Designing a minibinder against a bacterial DarT domain-containing protein

How can a small helical protein hold on to a surface that is both charged and greasy? This site on a bacterial DarT domain-containing protein mixes arginines, a lysine and aspartates with aromatic rings, proline and methionine. Much of it lies in loops, whose backbone offers hydrogen bonds. A binder has to cover the nonpolar patches without leaving buried polar groups short of partners.

The target sequence is: MNREDVTELHFITAIDNVPSILDHGILSNRRATQLAHTSVAMEEVQDRRREKRIPGAGLLHEYANLYFDAHNPMLSRRRDRNDTICVLRIDHAVLDEPGVIVADRNAASDYVRFYTASAGIDALDRDLVFARFWTNADDPYEAMRRKSIKCAEVLVPNSVSSDLIIGAYVANQRALEVFEALGTRLPVVINSAMFF

The starting binder, 77 residues long, is: DEEAIEALEEILEEVKEAPDLSNDAVFDLVELRILEAAIDGRISSEEMTEILNEIYHGVKNREDAIDFLREYIERLQ

In silico complex, binder last:
């Protein structure tokens, strides 16, 4: 796909994490775990990632991960928590930072390929990455492949600066009220179509 | 349709026999079993798509998944 196809990136998180994220940035899984005694929501994805090595770049859990599209299997798994989760909108300028890596699917997959940012964007299929449904496949193997591609990632060394966080999406009015109660200046809008 | 019904009844019974599974574990189990049934040719790709779409977009908990599977089986009969 083309660089212009990426208008923003997404980070899925509990609304309660937002003040810490605005203070510290979006931390790598390793650094977020060091803070986890104060936040439970970040522990769910770390075990497989802790062991995964990125060729020539180090351990996966030393990266902060962003999605190209938060309308994906990871957000679907959190649909019973739509009142308390949000999707942070990240400025696509993060792709220009040094050491940024693109994973062409779920970074923990055995079949993932890792790329530089420009090469990874070129290798991605926009129709698969931004698909509304990943189940529209001719057979179960293609369905599994499309599901993994929906989880394509941008991997940022150490952290994503809070200066790159440009807004948030929430699922509904209740989540909007929870988000606004934080008192942050971060713009928030309801985007029900993104959620499940 | 008889083989699809049988496959889906097996999945439904497996979910019912595991009352301690979390909602997420139920969704993972059903997803895995539906993919396996489609690989084995017991259900069609269209049936697979309909059921997986409901697992990802429609059902919210274990009870919804059980109700959906039961209703889907009834439609095939």
């Amino acid at each position: 796909m083309n660089r212009e196809d990426v208008t923003e990136l997404h980070f899925i998180t509990a609304i309660d994490n937002v003040p810490s994220i605005l203070d510290h940035g979006i931390l790598s899984n390793r650094r977020a775990t060091q803070l986890a005694h104060t936040s439970v929501a970040m522990e769910e994805v770390q075990d497989r990632r802790r062991e995964k090595r990125i060729p020539g770049a180090g351990l996966l859990h030393e990266y902060a991960n962003l999605y190209f599209d938060a309308h994906n299997p990871m957000l679907s798994r959190r649909r019973d928590r739509n009142d308390t989760i949000c999707v942070l909108r990240i400025d696509h300028a993060v792709l220009d930072e040094p050491g940024v890596i693109v994973a062409d699917r779920n970074a923990a997959s055995d079949y993932v390929r890792f790329y530089t940012a420009s090469a990874g964007i070129d290798a991605l299929d926009r129709d698969l990455v931004f698909a509304r449904f990943w189940t529209n496949a001719d057979d179960p193997y293609e369905a599994m492949r499309r599901k993994s591609i929906k989880c394509a990632e941008v991997l940022v060394p150490n952290s994503v600066s809070s200066d790159l966080i440009i807004g948030a999406y929430v699922a509904n009015q209740r989540a909007l009220e929870v988000f606004e109660a934080l008192g942050t200046r971060l713009p928030v809008v309801i985007n029900s179509a993104m959620f499940f | 349709d008889e083989e699809a019904i049988e496959a889906l009844e097996e999945i439904l019974e497996e979910v019912k026999e595991a009352p301690d599974l979390s909602n997420d574990a139920v969704f993972d189990l059903v997803e895995l079993r539906i993919l396996e049934a489609a690989i084995d040719g017991r259900i069609s790709s269209e049936e697979m798509t309909e059921i997986l779409n409901e697992i990802y977009h429609g059902v919210k908990n274990r009870e919804d998944a059980i109700d959906f599977l039961r209703e889907y089986i009834e439609r095939l009969q």

All structures and outcomes described here are computational predictions, untested by experiment.

Initially, the binder's second helix meets target Arg77, Arg79 and Lys147 and a patch formed by Pro140, Tyr141 and Met144. Its third helix runs along the target loop around Trp134 and reaches Ser76 and Arg79. Each trial makes one or more substitutions in the parent sequence, meaning the best design so far, and is judged against it.

What happens when F27V puts a small branched side chain in the second helix? The variant ranks far lower. Binder Phe27 rests against target Arg79, and with valine no reliable complex emerges. A flat ring can lie along an arginine side chain, whereas valine probably falls short and also suits a helix less well.

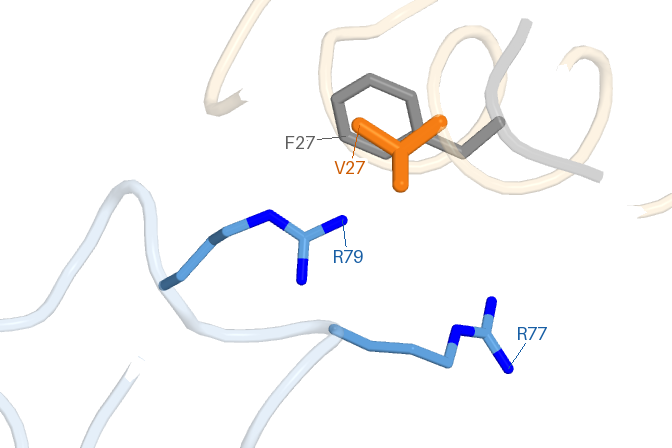
F27V is shown near target Arg77 and Arg79, with the old side chain gray, the new one orange and target residues blue. Dashes in these pictures mark polar contacts in a single prediction; the text goes by what most predictions agree on, which may be fewer bonds.

How does H57Y, in the third helix, fare? It is predicted to be advantageous and enters the parent sequence. Binder His57 touches target Phe133 and Phe196; tyrosine keeps both, adds Trp134 and Thr135, and hydrogen-bonds to the Trp134 backbone. The longer, hydroxyl-tipped ring seems suited to an aromatic patch edged with exposed backbone. Elsewhere, binder Asn23 and Asp24 engage target Asp80 and Arg77, while binder Thr49 and Leu52 loosen from target Thr135.

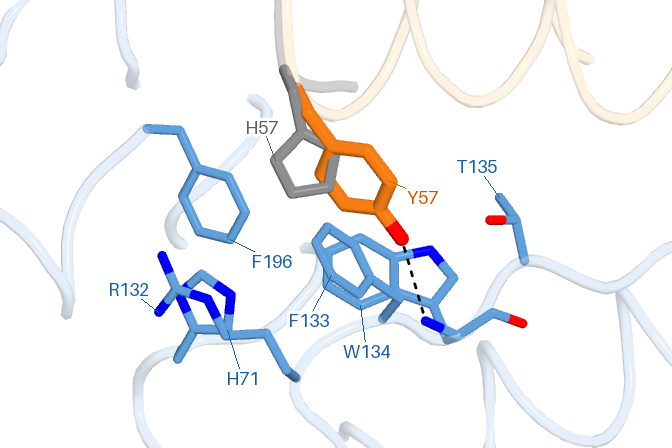
H57Y is shown with target Phe133, Trp134, Thr135 and Phe196.

What of I39M, in the second helix? It ranks lower. Like binder Ile39, methionine lies against target Pro140 and Tyr141, and it also reaches Met144. However, binder Asp24 loses its salt bridge to target Arg77, and binder Tyr57 leaves target Thr135. A flexible chain may seat the helix differently, so extra local contact need not help the whole.

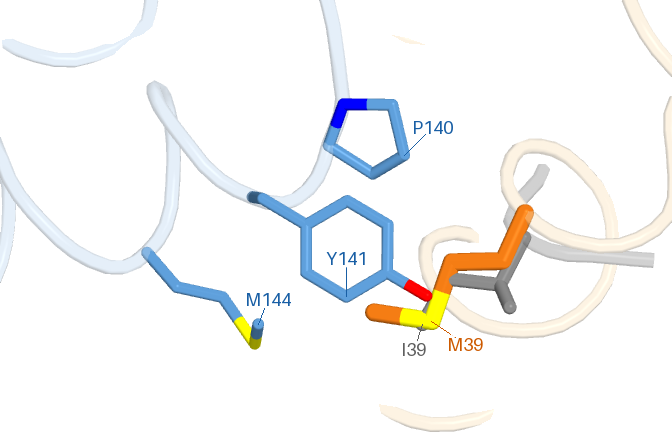
I39M is shown with target Pro140, Tyr141 and Met144.

Suppose E31Q, I55Y and Y57W are made together? The combination is predicted to diminish binding sharply, and no dependable pose is found. In the parent sequence, Glu31 pairs with target Lys147, the Ile55 backbone bonds to target Arg79, and Tyr57 occupies the aromatic patch. Lost charge and added bulk are both plausible causes, but cannot be separated.

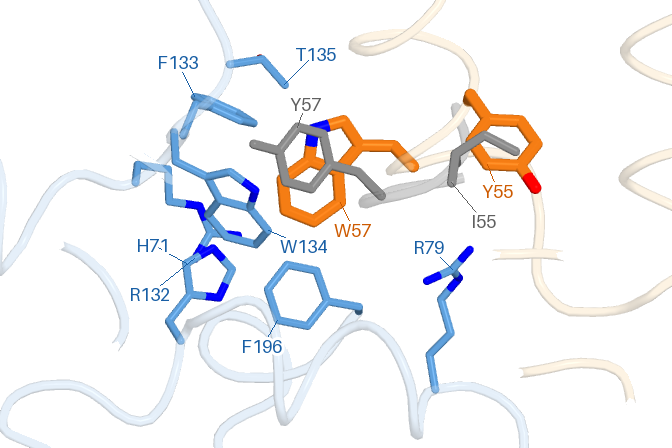
Y57W and I55Y, overlaid on the parent's pose, are shown near target Arg79, Phe133, Trp134 and Phe196.

What do Y57L and G58Q do in the third helix? Together they rank much lower. Binder Leu57 retains only target Phe133, giving up tyrosine's wider coverage and hydrogen bond, while position 58 has no lasting target contact before or after. Binder Tyr56 gains a hydrogen bond to target Trp134 but lets go of Ser76 and Lys147. Losing the ring is a likely cause, although Gln58 may contribute.

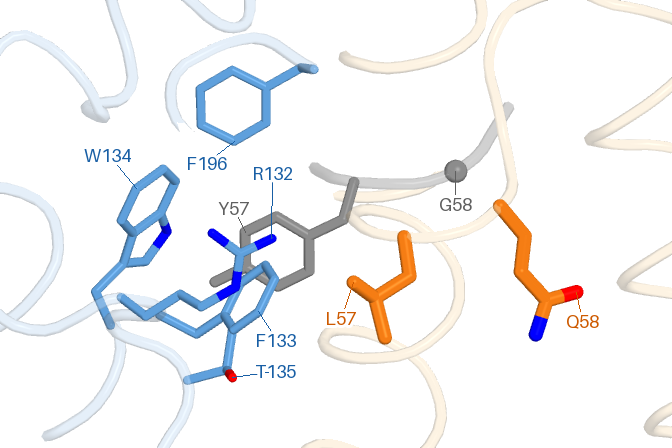
Y57L and G58Q are shown with target Phe133, Trp134, Thr135 and Phe196.

And if N23F, S45K and M48W arrive at once? They are predicted to boost binding, and all three are carried forward. In the second helix, Phe23 trades asparagine's hydrogen bond to target Asp80 for packing against Arg77, Arg79 and Asp80. In the third, Lys45 forms a salt bridge with target Asp138, which serine only grazed, and Trp48 extends methionine's contact with target Pro140 to Asp139 and Ala143. Binder Phe27 also shifts from target Arg79 to Ser76 and Arg77. Broader coverage and charge pairing both make chemical sense, but this trial cannot divide the credit.

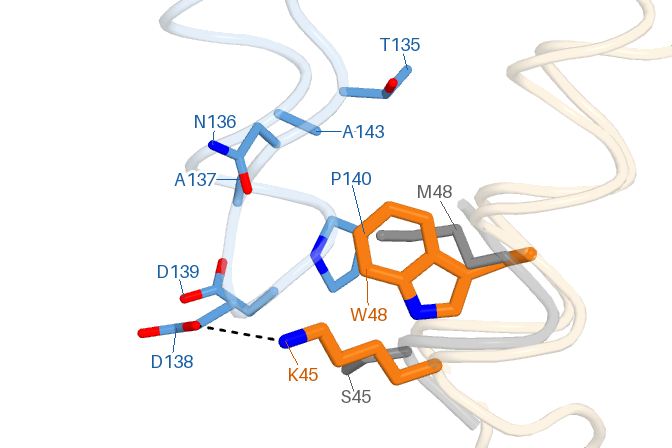
M48W and S45K are shown with target Asp138, Asp139, Pro140 and Ala143.

How does the second helix respond to L35A? The substitution is predicted to be severely damaging. Binder Leu35 covers target Pro140 and Met144, and the alanine variant has no convincing docked arrangement. Alanine favors helices, so the likelier problem is the missing nonpolar bulk.

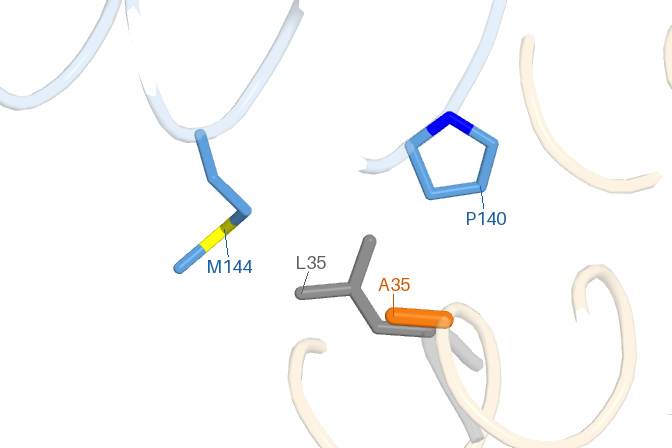
L35A is shown with target Pro140 and Met144.

What about L35E with Y56F? This pair ranks far lower, without a trustworthy pose. Glutamate puts a charge where binder Leu35 met nonpolar surface. Phenylalanine removes the hydroxyl of binder Tyr56, which lies against target Trp134, Thr135 and Lys147. Tyr56 bonds to target Ser76 and Arg79 through backbone, so the hydroxyl's worth remains unclear; Glu35 alone might explain the result.

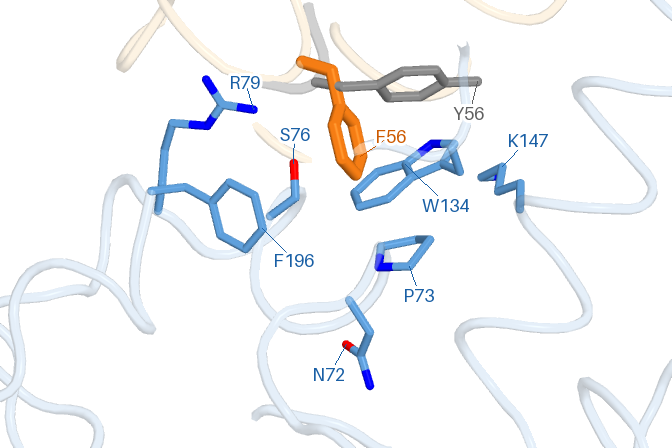
Y56F, overlaid on the parent's pose, is shown near target Ser76, Arg79, Trp134 and Lys147.

Where do I39L and I55H leave the design? They leave it ranked far below the parent sequence. Binder Leu39 touches target Pro140 as well as Tyr141, but His55 merely brushes target Arg79, losing the backbone hydrogen bond that Ile55 made. Binder Phe23 and Phe27 both leave target Arg77. Since histidine has the same backbone, a change in positioning seems likely, though either substitution could cause it.

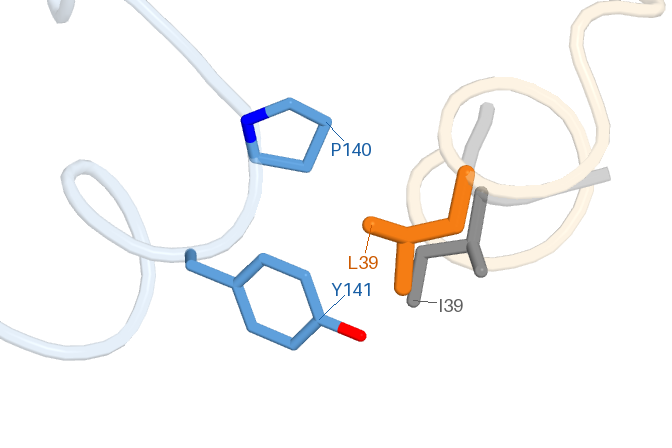
I39L is shown with target Pro140 and Tyr141.

What follows from E31Y, A38Y and I55A? The set is predicted to be highly damaging, and the complex cannot be placed with confidence. Binder Glu31 gives up the charge facing target Lys147, Ala38 becomes a large ring where a methyl group met target Pro140, and position 55 shrinks near target Arg79. Any of these could upset the fit.

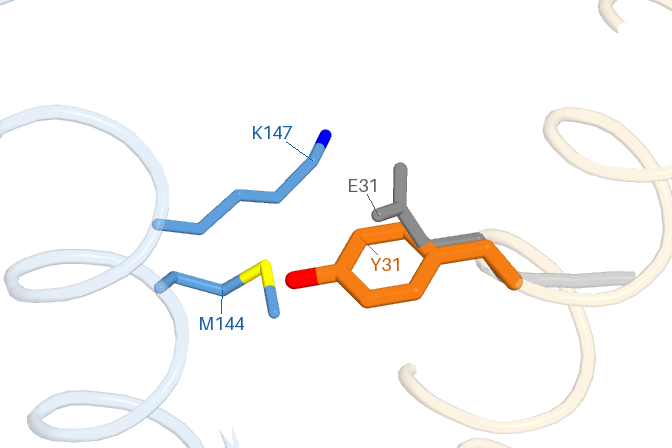
E31Y, overlaid on the parent's pose, is shown near target Met144 and Lys147.

How do D24E and F27R play out in the second helix? Predicted binding is greatly diminished. Binder Asp24 forms a salt bridge with target Arg77, whereas the longer glutamate only skims the nearby arginines. Binder Arg27 still touches Arg77 and hydrogen-bonds to the target backbone at Ser76 and Arg77, but binder Phe23 loses Arg77. Replacing a ring with positive charge amid arginines may cost more than those bonds return, though Glu24 could share responsibility.

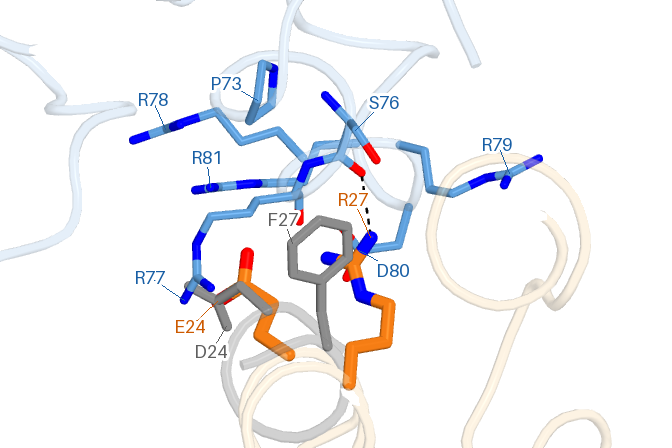
F27R and D24E are shown with target Ser76, Arg77, Arg78, Arg79 and Arg81.

What is the effect of T49Y, Y56W and K60E? The variant ranks much lower and yields no credible pose. Binder Thr49 only grazes target Thr135, and Lys60, in a loop, hardly meets target Arg79 and Asp80. Binder Tyr56 sits among several target residues, so crowding by tryptophan is a reasonable but unproven suspect.

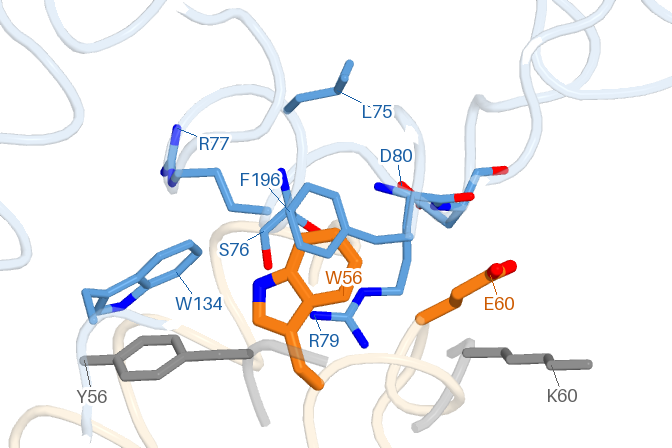
Y56W and K60E, overlaid on the parent's pose, are shown near target Ser76, Arg79, Asp80 and Trp134.

What does E31W do by itself? It is predicted to diminish binding greatly. Binder Trp31 spreads over target Ala143, Met144 and Lys147, but glutamate's salt bridge to Lys147 is gone. Binder Tyr56 picks up a hydrogen bond to that lysine, and Phe27 leaves target Ser76. Added surface apparently cannot replace the negative charge here.

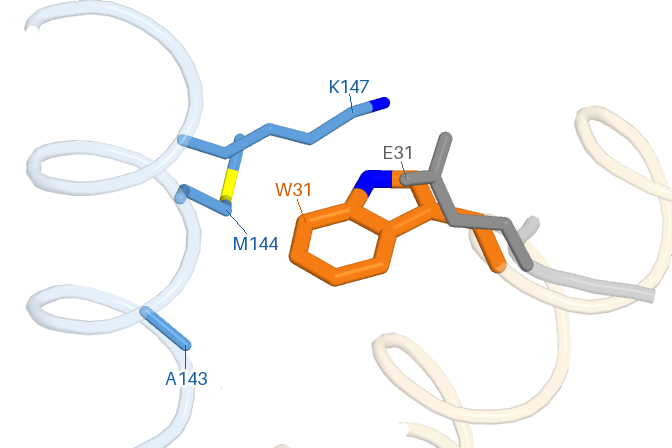
E31W is shown with target Ala143, Met144 and Lys147.

How about E31Q, A38L and K60R? Together they rank far lower, with no reliable binding arrangement. Binder Gln31 is neutral opposite target Lys147, Leu38 is bulkier beside target Pro140, and Arg60 keeps the charge of a marginal contact. The result fits a need for acid at position 31, but crowding at 38 could also account for it.

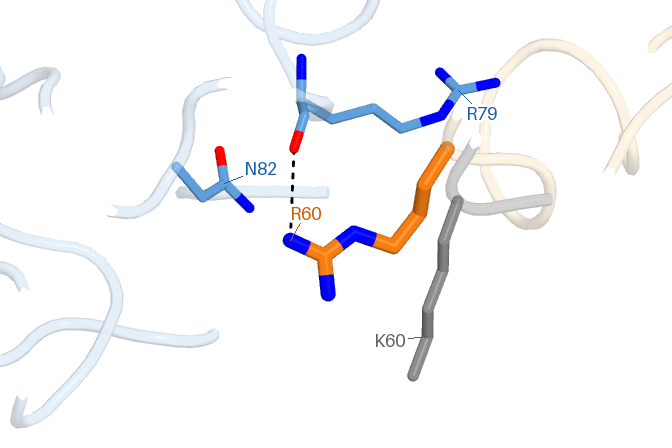
K60R is shown with target Arg79 and Asn82.

What happens with F23H, which exchanges one ring for another? It ranks lower. Binder His23 hydrogen-bonds to target Asp80 but loses phenylalanine's packing on Arg77 and Arg79, and binder Phe27 comes away from target Ser76 and Arg77. The larger nonpolar ring seems to support this whole corner, suggesting that Phe23 contributed to the earlier triple substitution's gain.

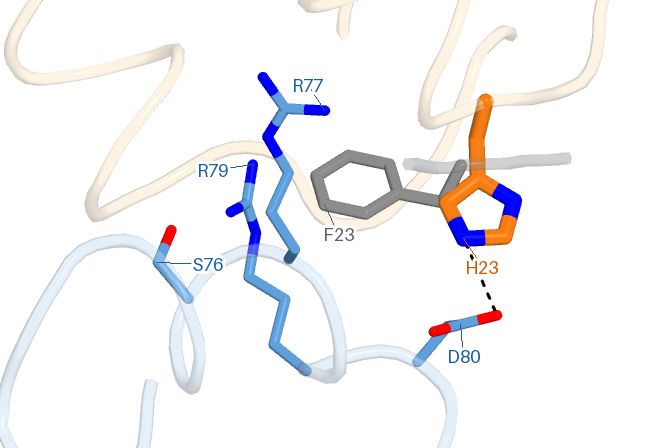
F23H is shown with target Ser76, Arg77, Arg79 and Asp80.

What comes of shortening two second-helix residues with D24G and E31D? The pair ranks higher and joins the parent sequence. Binder Gly24 replaces aspartate's salt bridge to target Arg77 with a backbone hydrogen bond to the same residue. Binder Asp31 keeps glutamate's packing and salt bridge with target Lys147. Shorter residues may allow a closer approach, but neither is tested alone.

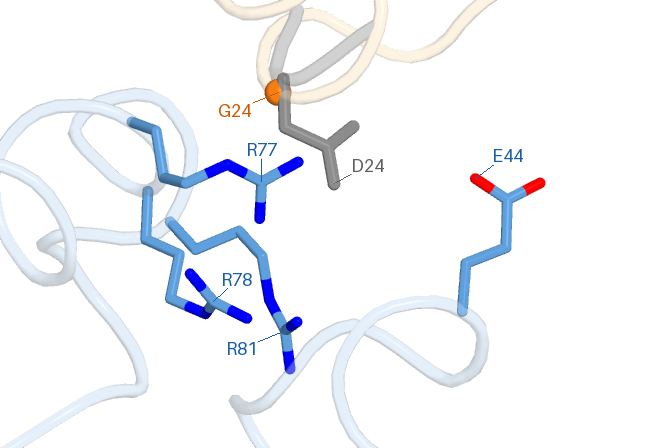
D24G is shown with target Arg77, Arg78 and Arg81.

And S22E, in the loop before the second helix? It is predicted to be very damaging. Neither serine nor glutamate touches the target steadily, so direct contacts do not explain this. Binder Gly24 loses its bond to target Arg77, and Phe27 and Tyr56 both release target Ser76. Serine may help shape the start of the helix.

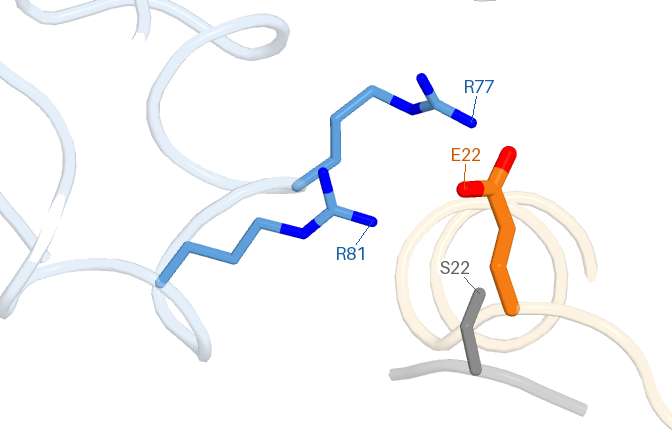
S22E is shown with target Arg77 and Arg81.

The best design carries N23F, D24G, E31D, S45K, M48W and H57Y. It ranks far higher than the starting binder, and its interface is predicted with confidence.

Its sequence is: DEEAIEALEEILEEVKEAPDLSFGAVFDLVDLRILEAAIDGRISKEEWTEILNEIYYGVKNREDAIDFLREYIERLQ

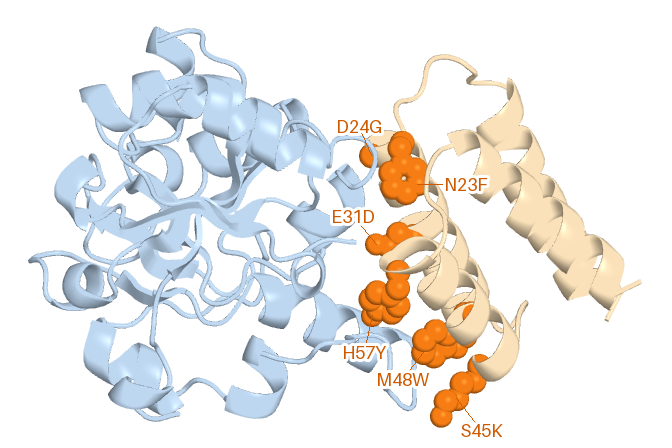
The final complex is shown with the target pale blue, the binder pale orange and side chains that differ from the start as orange spheres.

So what does this target want? The predictions favor phenylalanines at binder positions 23 and 27 against the target stretch from Ser76 to Asp80, with Gly24 and Asp28 engaging target Arg77. They favor an acid at binder position 31 facing target Lys147, and nonpolar Leu35, Ala38 and Ile39 over the target's Pro140 patch. On the third helix, binder Tyr57 suits the aromatic patch, Tyr56 lies against target Trp134, and Asn53 hydrogen-bonds to target Thr135, while the backbones of Ile55, Tyr56 and Val59 hold target Arg79. Binder Lys45 and Trp48 complement target Asp138 and Pro140, although they, like Gly24 and Asp31, are supported only in combination.

The predictions argue against shrinking binder Phe27 or Leu35, removing the charge at 31, or putting histidine at 23, methionine at 39 or glutamate at 22. Extra bulk at 38 or 56 and replacements of Ile55 are suspect on weaker evidence. Throughout, a new contact is best judged alongside what the rest of the interface gives up.